The target is the phosphocarrier protein NPr from Shewanella violacea. The site considered here is a largely nonpolar surface formed by helices and their adjoining loops, and the binder is a nanobody (VHH).

Target sequence: MTKLERQVTICNKLGLHARAATKLAILASEFDAEITIVQGEKKASAASVLGLLMLETGMGKTITLLGKGQDADAALDAICALVDAKFDEAS

Starting nanobody sequence: QLQLVESGGGLVQAGGSLRLSCTASGSVTEMGWFRQGPGKEREFVAYISVSSGITYYADSVKGRFTISRDNAKNTLYLQMNSLKSEDTAVYYCAAVSYWNGEPYQVWGKGTRVTVSS

Co-folded model of the target and the binder:
Amino acid sequence: MTKLERQVTICNKLGLHARAATKLAILASEFDAEITIVQGEKKASAASVLGLLMLETGMGKTITLLGKGQDADAALDAICALVDAKFDEAS
Amino acid sequence: QLQLVESGGGLVQAGGSLRLSCTASGSVTEMGWFRQGPGKEREFVAYISVSSGITYYADSVKGRFTISRDNAKNTLYLQMNSLKSEDTAVYYCAAVSYWNGEPYQVWGKGTRVTVSS
């Protein structure tokens, strides 16, 4: 399986709080892909709300997304778009 | 199926202490506490990693709450000291588990903590 990698910076004011983490987990679950989020030494499944909250990712932080599986490229593109759109938050 | 059973909630005076427990019925990789106060969104409280023992706390509870885990009993604890009325909430144990590479989440039913003046 080809392992894909992206970097993206959190740009919404509230960061990766429970609502944003939920949106990301739902989006990731729509793809046939295993997406892992890395920040420093911390690693969490993109499909896990609890794991995402435990990263305590805030505005301005850069995270690494690792993807594998049939839909990995499409999943990574969609997740990056969601982050760039500020998790659909006004700020 | 993985189940989480919380206990230890109750009524306590401001400035007091309370200890919550959560026992998991099966293997977990990470555990944490969330809480939901009246009319508020559920918010992250604290985390512990089973493998590394690393803990993490929300800013609102740092220095007052201590999360810990007894790995042999598969039990998570939250020691809550210097309680304030703002800590009044239903406290939920949460865990992530995996089966055959598939992640899944489990919530406890919650235990109520009421902090009185």
């Amino acid at each position: 399986m080809t392992k894909l990698e992206r970097q993206v910076t959190i740009c919404n004011k509230l960061g990766l709080h429970a609502r944003a983490a939920t949106k990301l987990a739902i989006l990731a679950s729509e793809f046939d892909a295993e997406i892992t989020i890395v920040q420093g030494e911390k690693k969490a499944s993109a499909a896990s709300v609890l794991g995402l909250l435990m990263l305590e990712t805030g505005m301005g932080k850069t995270i690494t997304l690792l993807g594998k599986g049939q839909d990995a490229d499409a999943a990574l593109d969609a997740i990056c778009a969601l982050v760039d759109a500020k998790f659909d938050e006004a700020s | 199926q993985l189940q989480l059973v919380e206990s230890g909630g109750g009524l306590v005076q401001a400035g007091g202490s309370l200890r919550l427990s959560c026992t998991a019925s099966g293997s977990v990789t990470e555990m944490g506490w969330f809480r939901q106060g009246p009319g508020k969104e559920r918010e992250f409280v604290a985390y512990i990693s089973v493998s590394s023992g690393i803990t993490y706390y929300a800013d609102s509870v740092k220095g007052r709450f201590t999360i810990s885990r007894d790995n042999a009993k598969n039990t998570l604890y939250l020691q809550m000291n210097s309680l304030k009325s703002e800590d009044t909430a239903v406290y939920y144990c949460a865990a992530v588990s995996y089966w055959n590479g598939e992640p899944y989440q489990v919530w406890g039913k919650g235990t109520r903590v009421t902090v009185s003046s």

On the target, the site takes in A18, T22, A25, I26, V49, L50, G51, L53 and M54 in helices, and A47, S48 and E56 in loops. Residues are numbered sequentially along each chain, not by an antibody scheme. All structures and binding outcomes here are computed predictions, and none comes from an experiment. Each trial is made on the best design so far, called the baseline, and compared with it. The first baseline is the starting nanobody, which has no reliable predicted placement on NPr.

Trial 1 changes M to E at position 31. Following this change, the binder is predicted to bind about as tightly as the baseline. A flexible nonpolar side chain gives way to an acidic one, but neither version settles into a dependable position on the target, so there are no contacts to compare. M31 stays.

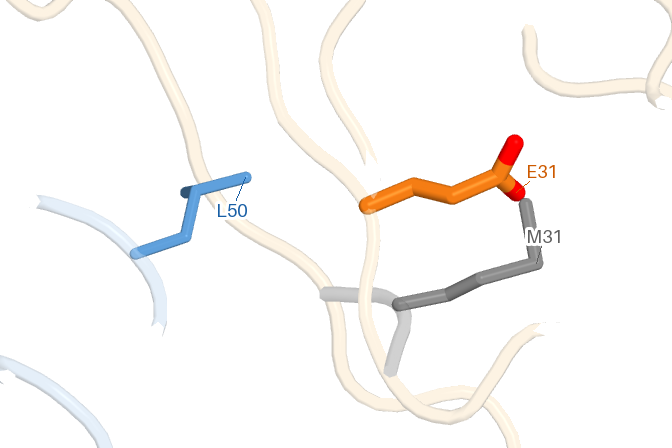
M to E at binder position 31 near target L50, with the old side chain in gray, the new one in orange and target residues in blue. The close-ups each come from a single predicted structure, whose polar contacts are dashed; the text follows the consensus of the predictions, so the two can differ.

In trial 2, the swap from A to I at position 95 is expected to leave the nanobody a weaker binder. Isoleucine adds branched bulk where there was only a methyl group. The placement is uncertain both before and after, so contacts cannot explain the loss, and A95 stays.

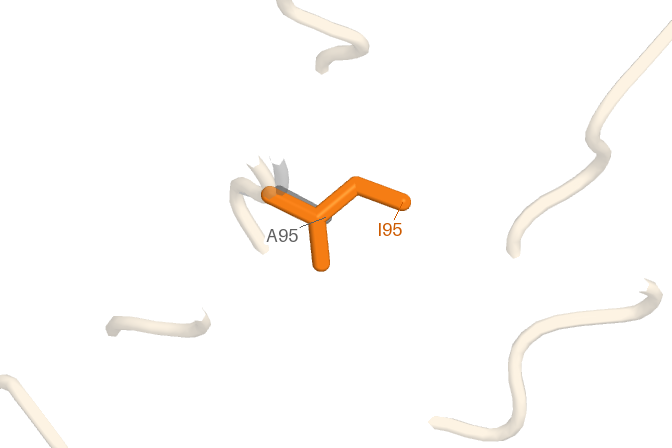
A to I at binder position 95, with the old binder laid onto the new pose and no target residue close enough to draw.

Trial 3 changes Q to L at position 105. With this change, the predicted association improves greatly. The nanobody now takes up a well-defined position, with its L105 resting against target V49. Glutamine's amide needs hydrogen-bond partners when buried, whereas leucine can lie against a valine at no such cost, which probably explains the gain. The L105 design becomes the baseline.

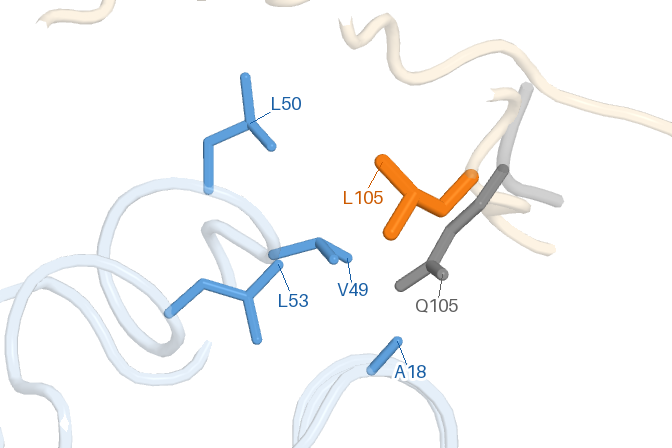
Q to L at binder position 105 beside target A18, V49, L50 and L53, with the old binder laid onto the new pose.

Trial 4, E to R at position 102, gives about the same predicted binding as the baseline. Both side chains lie against target I26. The arginine also forms a salt bridge with target E30, and binder P103 gains contact with target A25. These additions bring no clear benefit, perhaps because an exposed salt bridge has to compete with water. E102 stays.

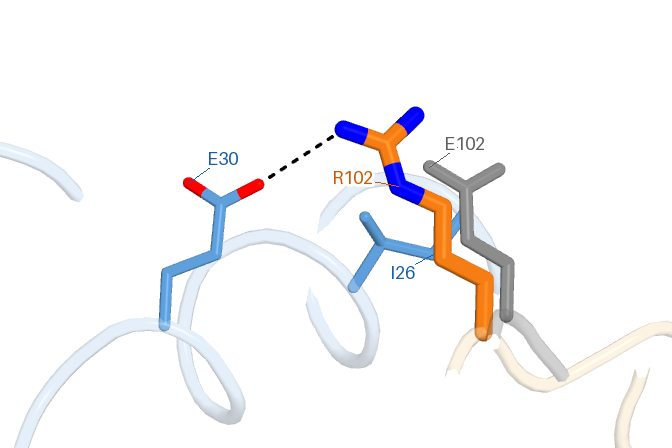
E to R at binder position 102, with target I26 and E30.

In trial 5, when you change M to W at position 31, predicted affinity falls. Methionine only grazes target L50, and the much larger tryptophan does no more. The ring may be awkward to accommodate, though the contacts do not show why it fares worse. The change is dropped.

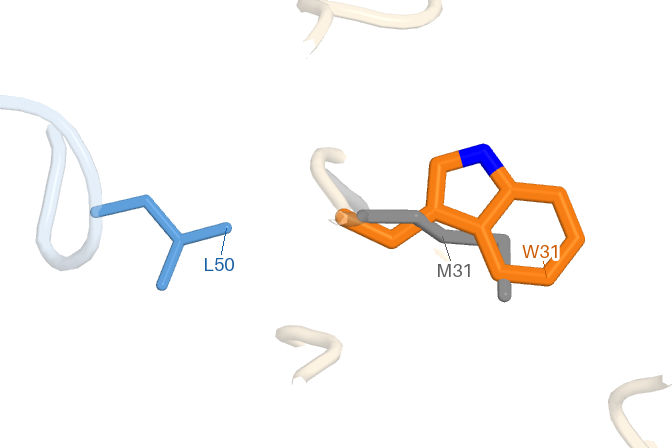
M to W at binder position 31, with target L50.

Trial 6 changes V to M at position 96. Following this change, the binder is expected to hold the target about as tightly as before. Valine sits against target V49 and L50, and methionine keeps both while also reaching S48. Binder Y56 gains contact with target K42 and a hydrogen bond to the backbone of target K43, and binder L105 reaches target L50. However, binder E30 loses its packing against target S48 and its hydrogen bonds to the backbone of V49 and L50. The gains and losses appear to cancel, and V96 stays.

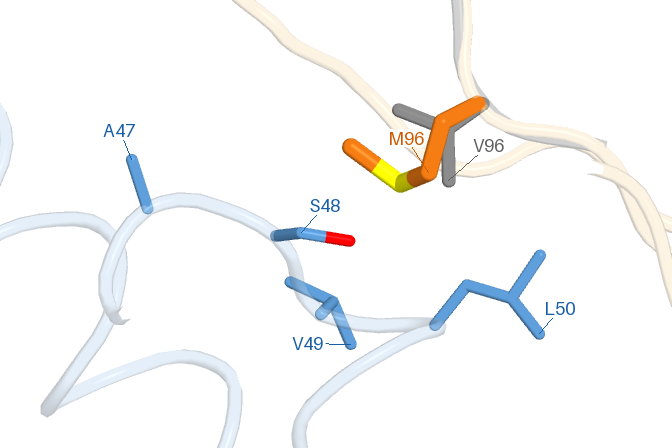
V to M at binder position 96 beside target A47, S48, V49 and L50, with the old binder laid onto the new pose.

In trial 7, the swap from I to S at position 54 is predicted to leave the nanobody a slightly stronger binder. Neither residue makes lasting contact with NPr, so the interface offers no direct explanation. A small polar side chain may simply suit this part of the nanobody better. S54 is carried into the baseline.

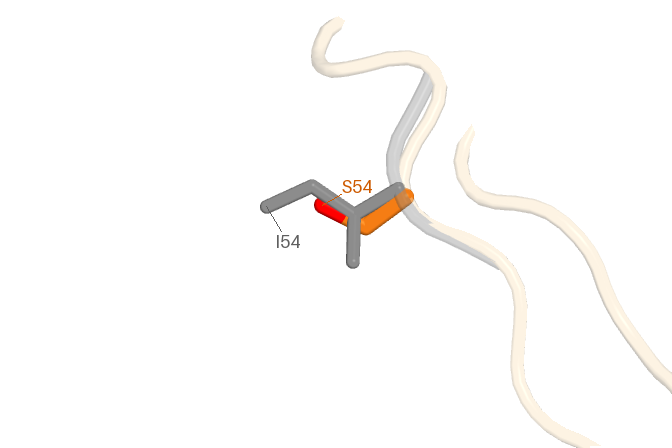
I to S at binder position 54, with no target residue close enough to draw.

Trial 8 combines M to Q at position 31, S to D at position 49, N to R at position 100 and E to L at position 102. With these changes, the modelled association seems to improve slightly. Binder Q31 skims target L50 as methionine did, and binder positions 49 and 100 make no consistent contact before or after. L102 only brushes target I26, where the glutamate lay more firmly. Elsewhere, binder Y47 gains a hydrogen bond to target S48, while binder P103 loses contact with target V49. The new hydrogen bond may help, but no single change can be credited. All four enter the baseline.

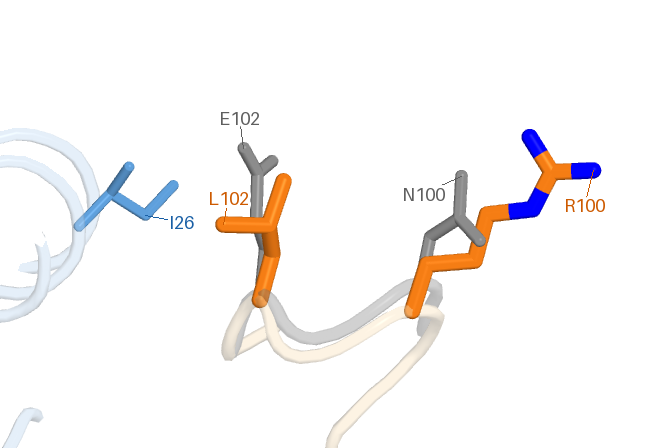
E to L at binder position 102 and N to R at binder position 100, with target I26.

Trial 9, Q to I at position 31, shows no real difference from the baseline in predicted binding. Isoleucine, like glutamine, makes only glancing contact with target L50, so its nonpolar surface probably finds little to bury. Binder L105 also loses its packing against target V49 without an evident penalty, which suggests that this one contact is not the whole of the leucine's value. Q31 stays.

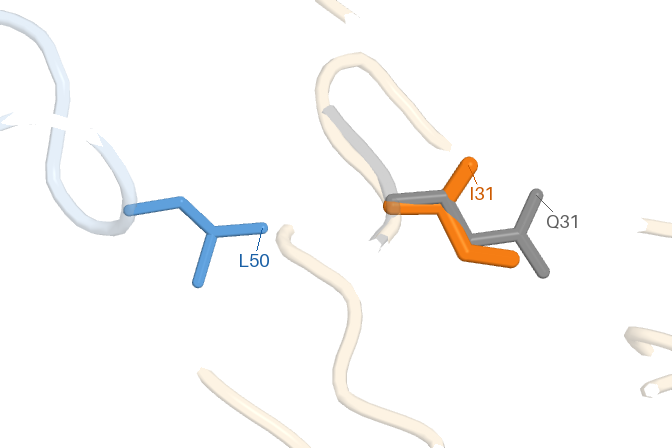
Q to I at binder position 31, with target L50.

In trial 10, when you change L to Q at position 105, predicted affinity falls sharply. In the baseline, leucine lies against target A18 and V49. With glutamine, the nanobody no longer has a reliable placement. This reverses trial 3 in a later background and again isolates the position. The two side chains are similar in size, so nonpolar character is probably what matters. L105 stays.

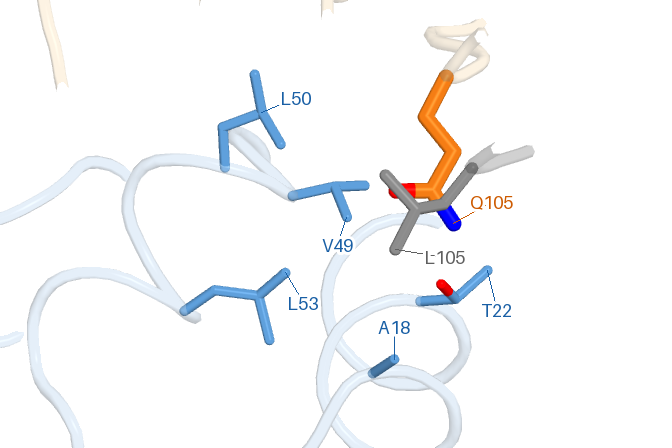
L to Q at binder position 105, with target A18, T22, V49, L50 and L53.

Trial 11 changes W to V at position 99. Following this change, the binder is predicted to bind about as tightly as the baseline. Tryptophan often anchors an interface, but this one has no persistent contact with NPr, and neither does the valine. That is probably why the ring can go at little cost. The baseline keeps W99.

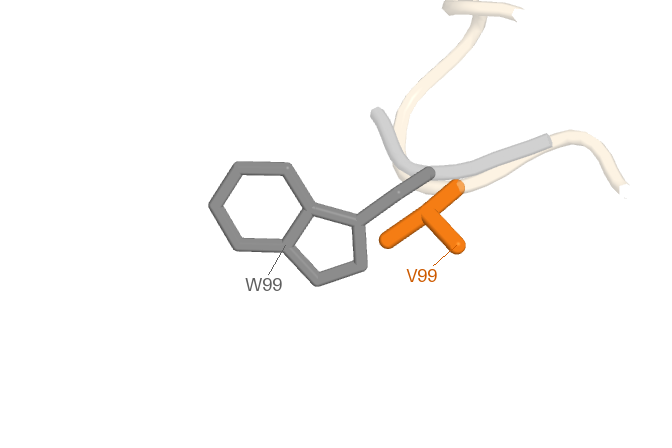
W to V at binder position 99, with no target residue close enough to draw.

Trial 12 combines Q to M at position 31, D to S at position 49, R to D at position 100 and L to Y at position 105. Swapping these in is expected to leave a far weaker binder. The defined placement is lost, along with the leucine that lay against target A18 and V49. Binder M31 and S49 both occur in earlier, well-placed designs, and R100 has no regular target partner. Suspicion therefore falls on Y105, whose ring and hydroxyl may fit poorly where leucine sits, although an effect of the charge reversal at position 100 cannot be excluded. The baseline stands.

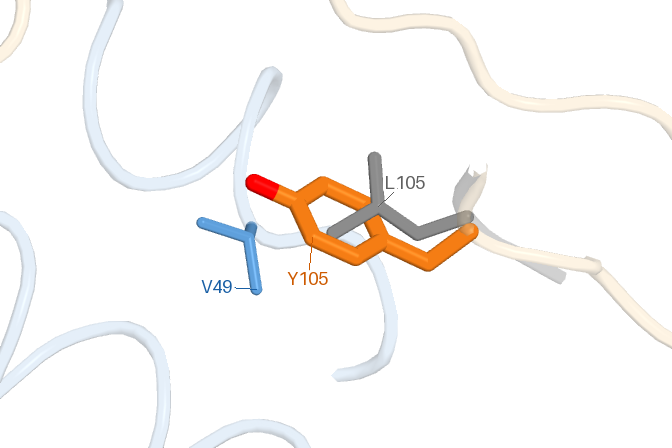
L to Y at binder position 105 near target V49, with the old binder laid onto the new pose.

Trial 13 combines Q to M at position 31, D to S at position 49, L to E at position 102 and L to Q at position 105. With these changes, the predicted association deteriorates severely, and the placement becomes uncertain. In the baseline, Q31 and L102 only brush target L50 and I26 respectively, D49 has no steady partner, and L105 sits against target A18 and V49. Losing L105 is the likeliest cause, since that change alone has a similar effect in trial 10. None of the changes is kept.

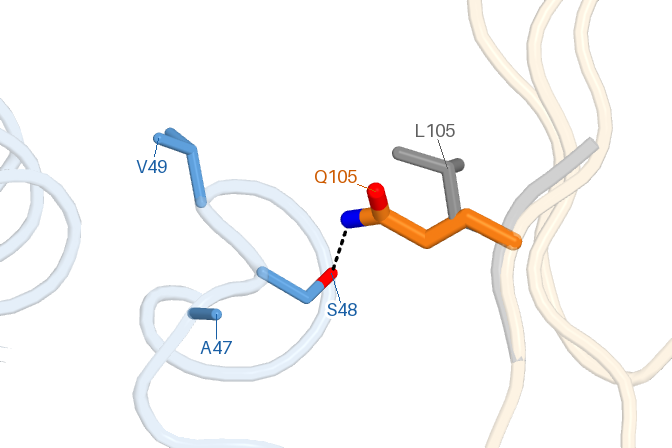
L to Q at binder position 105 near target A47, S48 and V49, with the old binder laid onto the new pose.

Trial 14 combines E to L at position 30, Q to Y at position 31, A to L at position 94 and L to F at position 102. The prediction is a large regression from the baseline, with no dependable placement even though L105 remains. In the baseline, binder E30 lies against target S48 and L50 and hydrogen-bonds to S48 and the backbone of V49 and L50. A carboxylate suits the exposed backbone NH groups at the start of a helix, and a leucine side chain cannot make such bonds. The other contacts are marginal, binder Q31 and A94 with target L50 and binder L102 with target I26. Losing E30 is a plausible cause, but added bulk at the other positions could also contribute. The set is dropped.

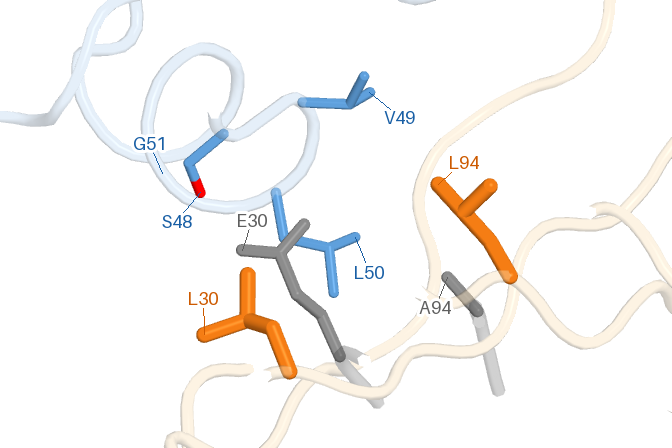
E to L at binder position 30 and A to L at binder position 94, with target S48, V49, L50 and G51.

The best design overall is the one from trial 8, which carries Q31, D49, S54, R100, L102 and L105 in place of the starting residues. It is predicted to bind far better than the starting nanobody, with a confidently modelled interface.

Final nanobody sequence: QLQLVESGGGLVQAGGSLRLSCTASGSVTEQGWFRQGPGKEREFVAYIDVSSGSTYYADSVKGRFTISRDNAKNTLYLQMNSLKSEDTAVYYCAAVSYWRGLPYLVWGKGTRVTVSS

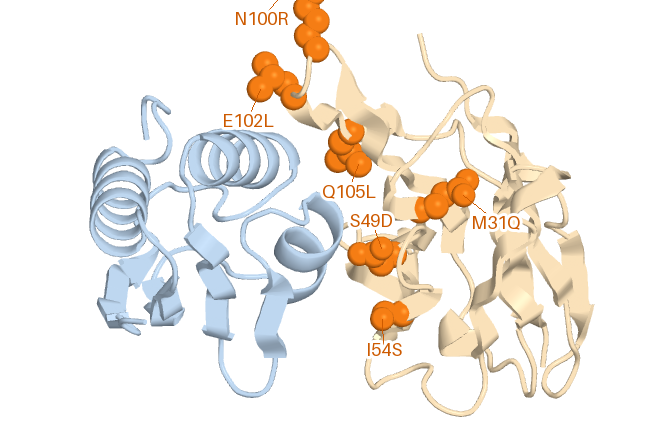
The whole final complex, with the target in pale blue, the binder in pale orange and the side chains that differ from the start as orange spheres.

The predictions favor a binder that covers NPr's nonpolar helical surface with nonpolar side chains. The clearest preference is for leucine at binder position 105, beside target A18 and V49. Binder V96 adds packing against target V49 and L50, and binder P103 against target I26. The binder's aromatic residues cover the rest, with F34 on target L50 and L53, F44 on M54 and E56, Y47 on L50, G51 and M54, and Y56 on M54. Hydrogen bonds run from binder E30 to target S48 and the backbone that follows it, from binder Y47 to target S48, and from the backbone of binder F44 to target E56. The roles of P103 and these aromatics rest on modelled contacts alone, and E30 is never changed by itself.

The predictions argue against glutamine at binder position 105, tryptophan at 31 and, in the starting background, isoleucine at 95. With less certainty, they also disfavor tyrosine at 105 and trading the acidic E30 for a nonpolar residue. Changes at the fringe of the interface or away from it bring slight predicted gains at most, and extra contacts alone do not ensure a better design. What the predictions favor most is keeping leucine at 105 and the surrounding nonpolar packing, probably along with a hydrogen-bond acceptor at position 30.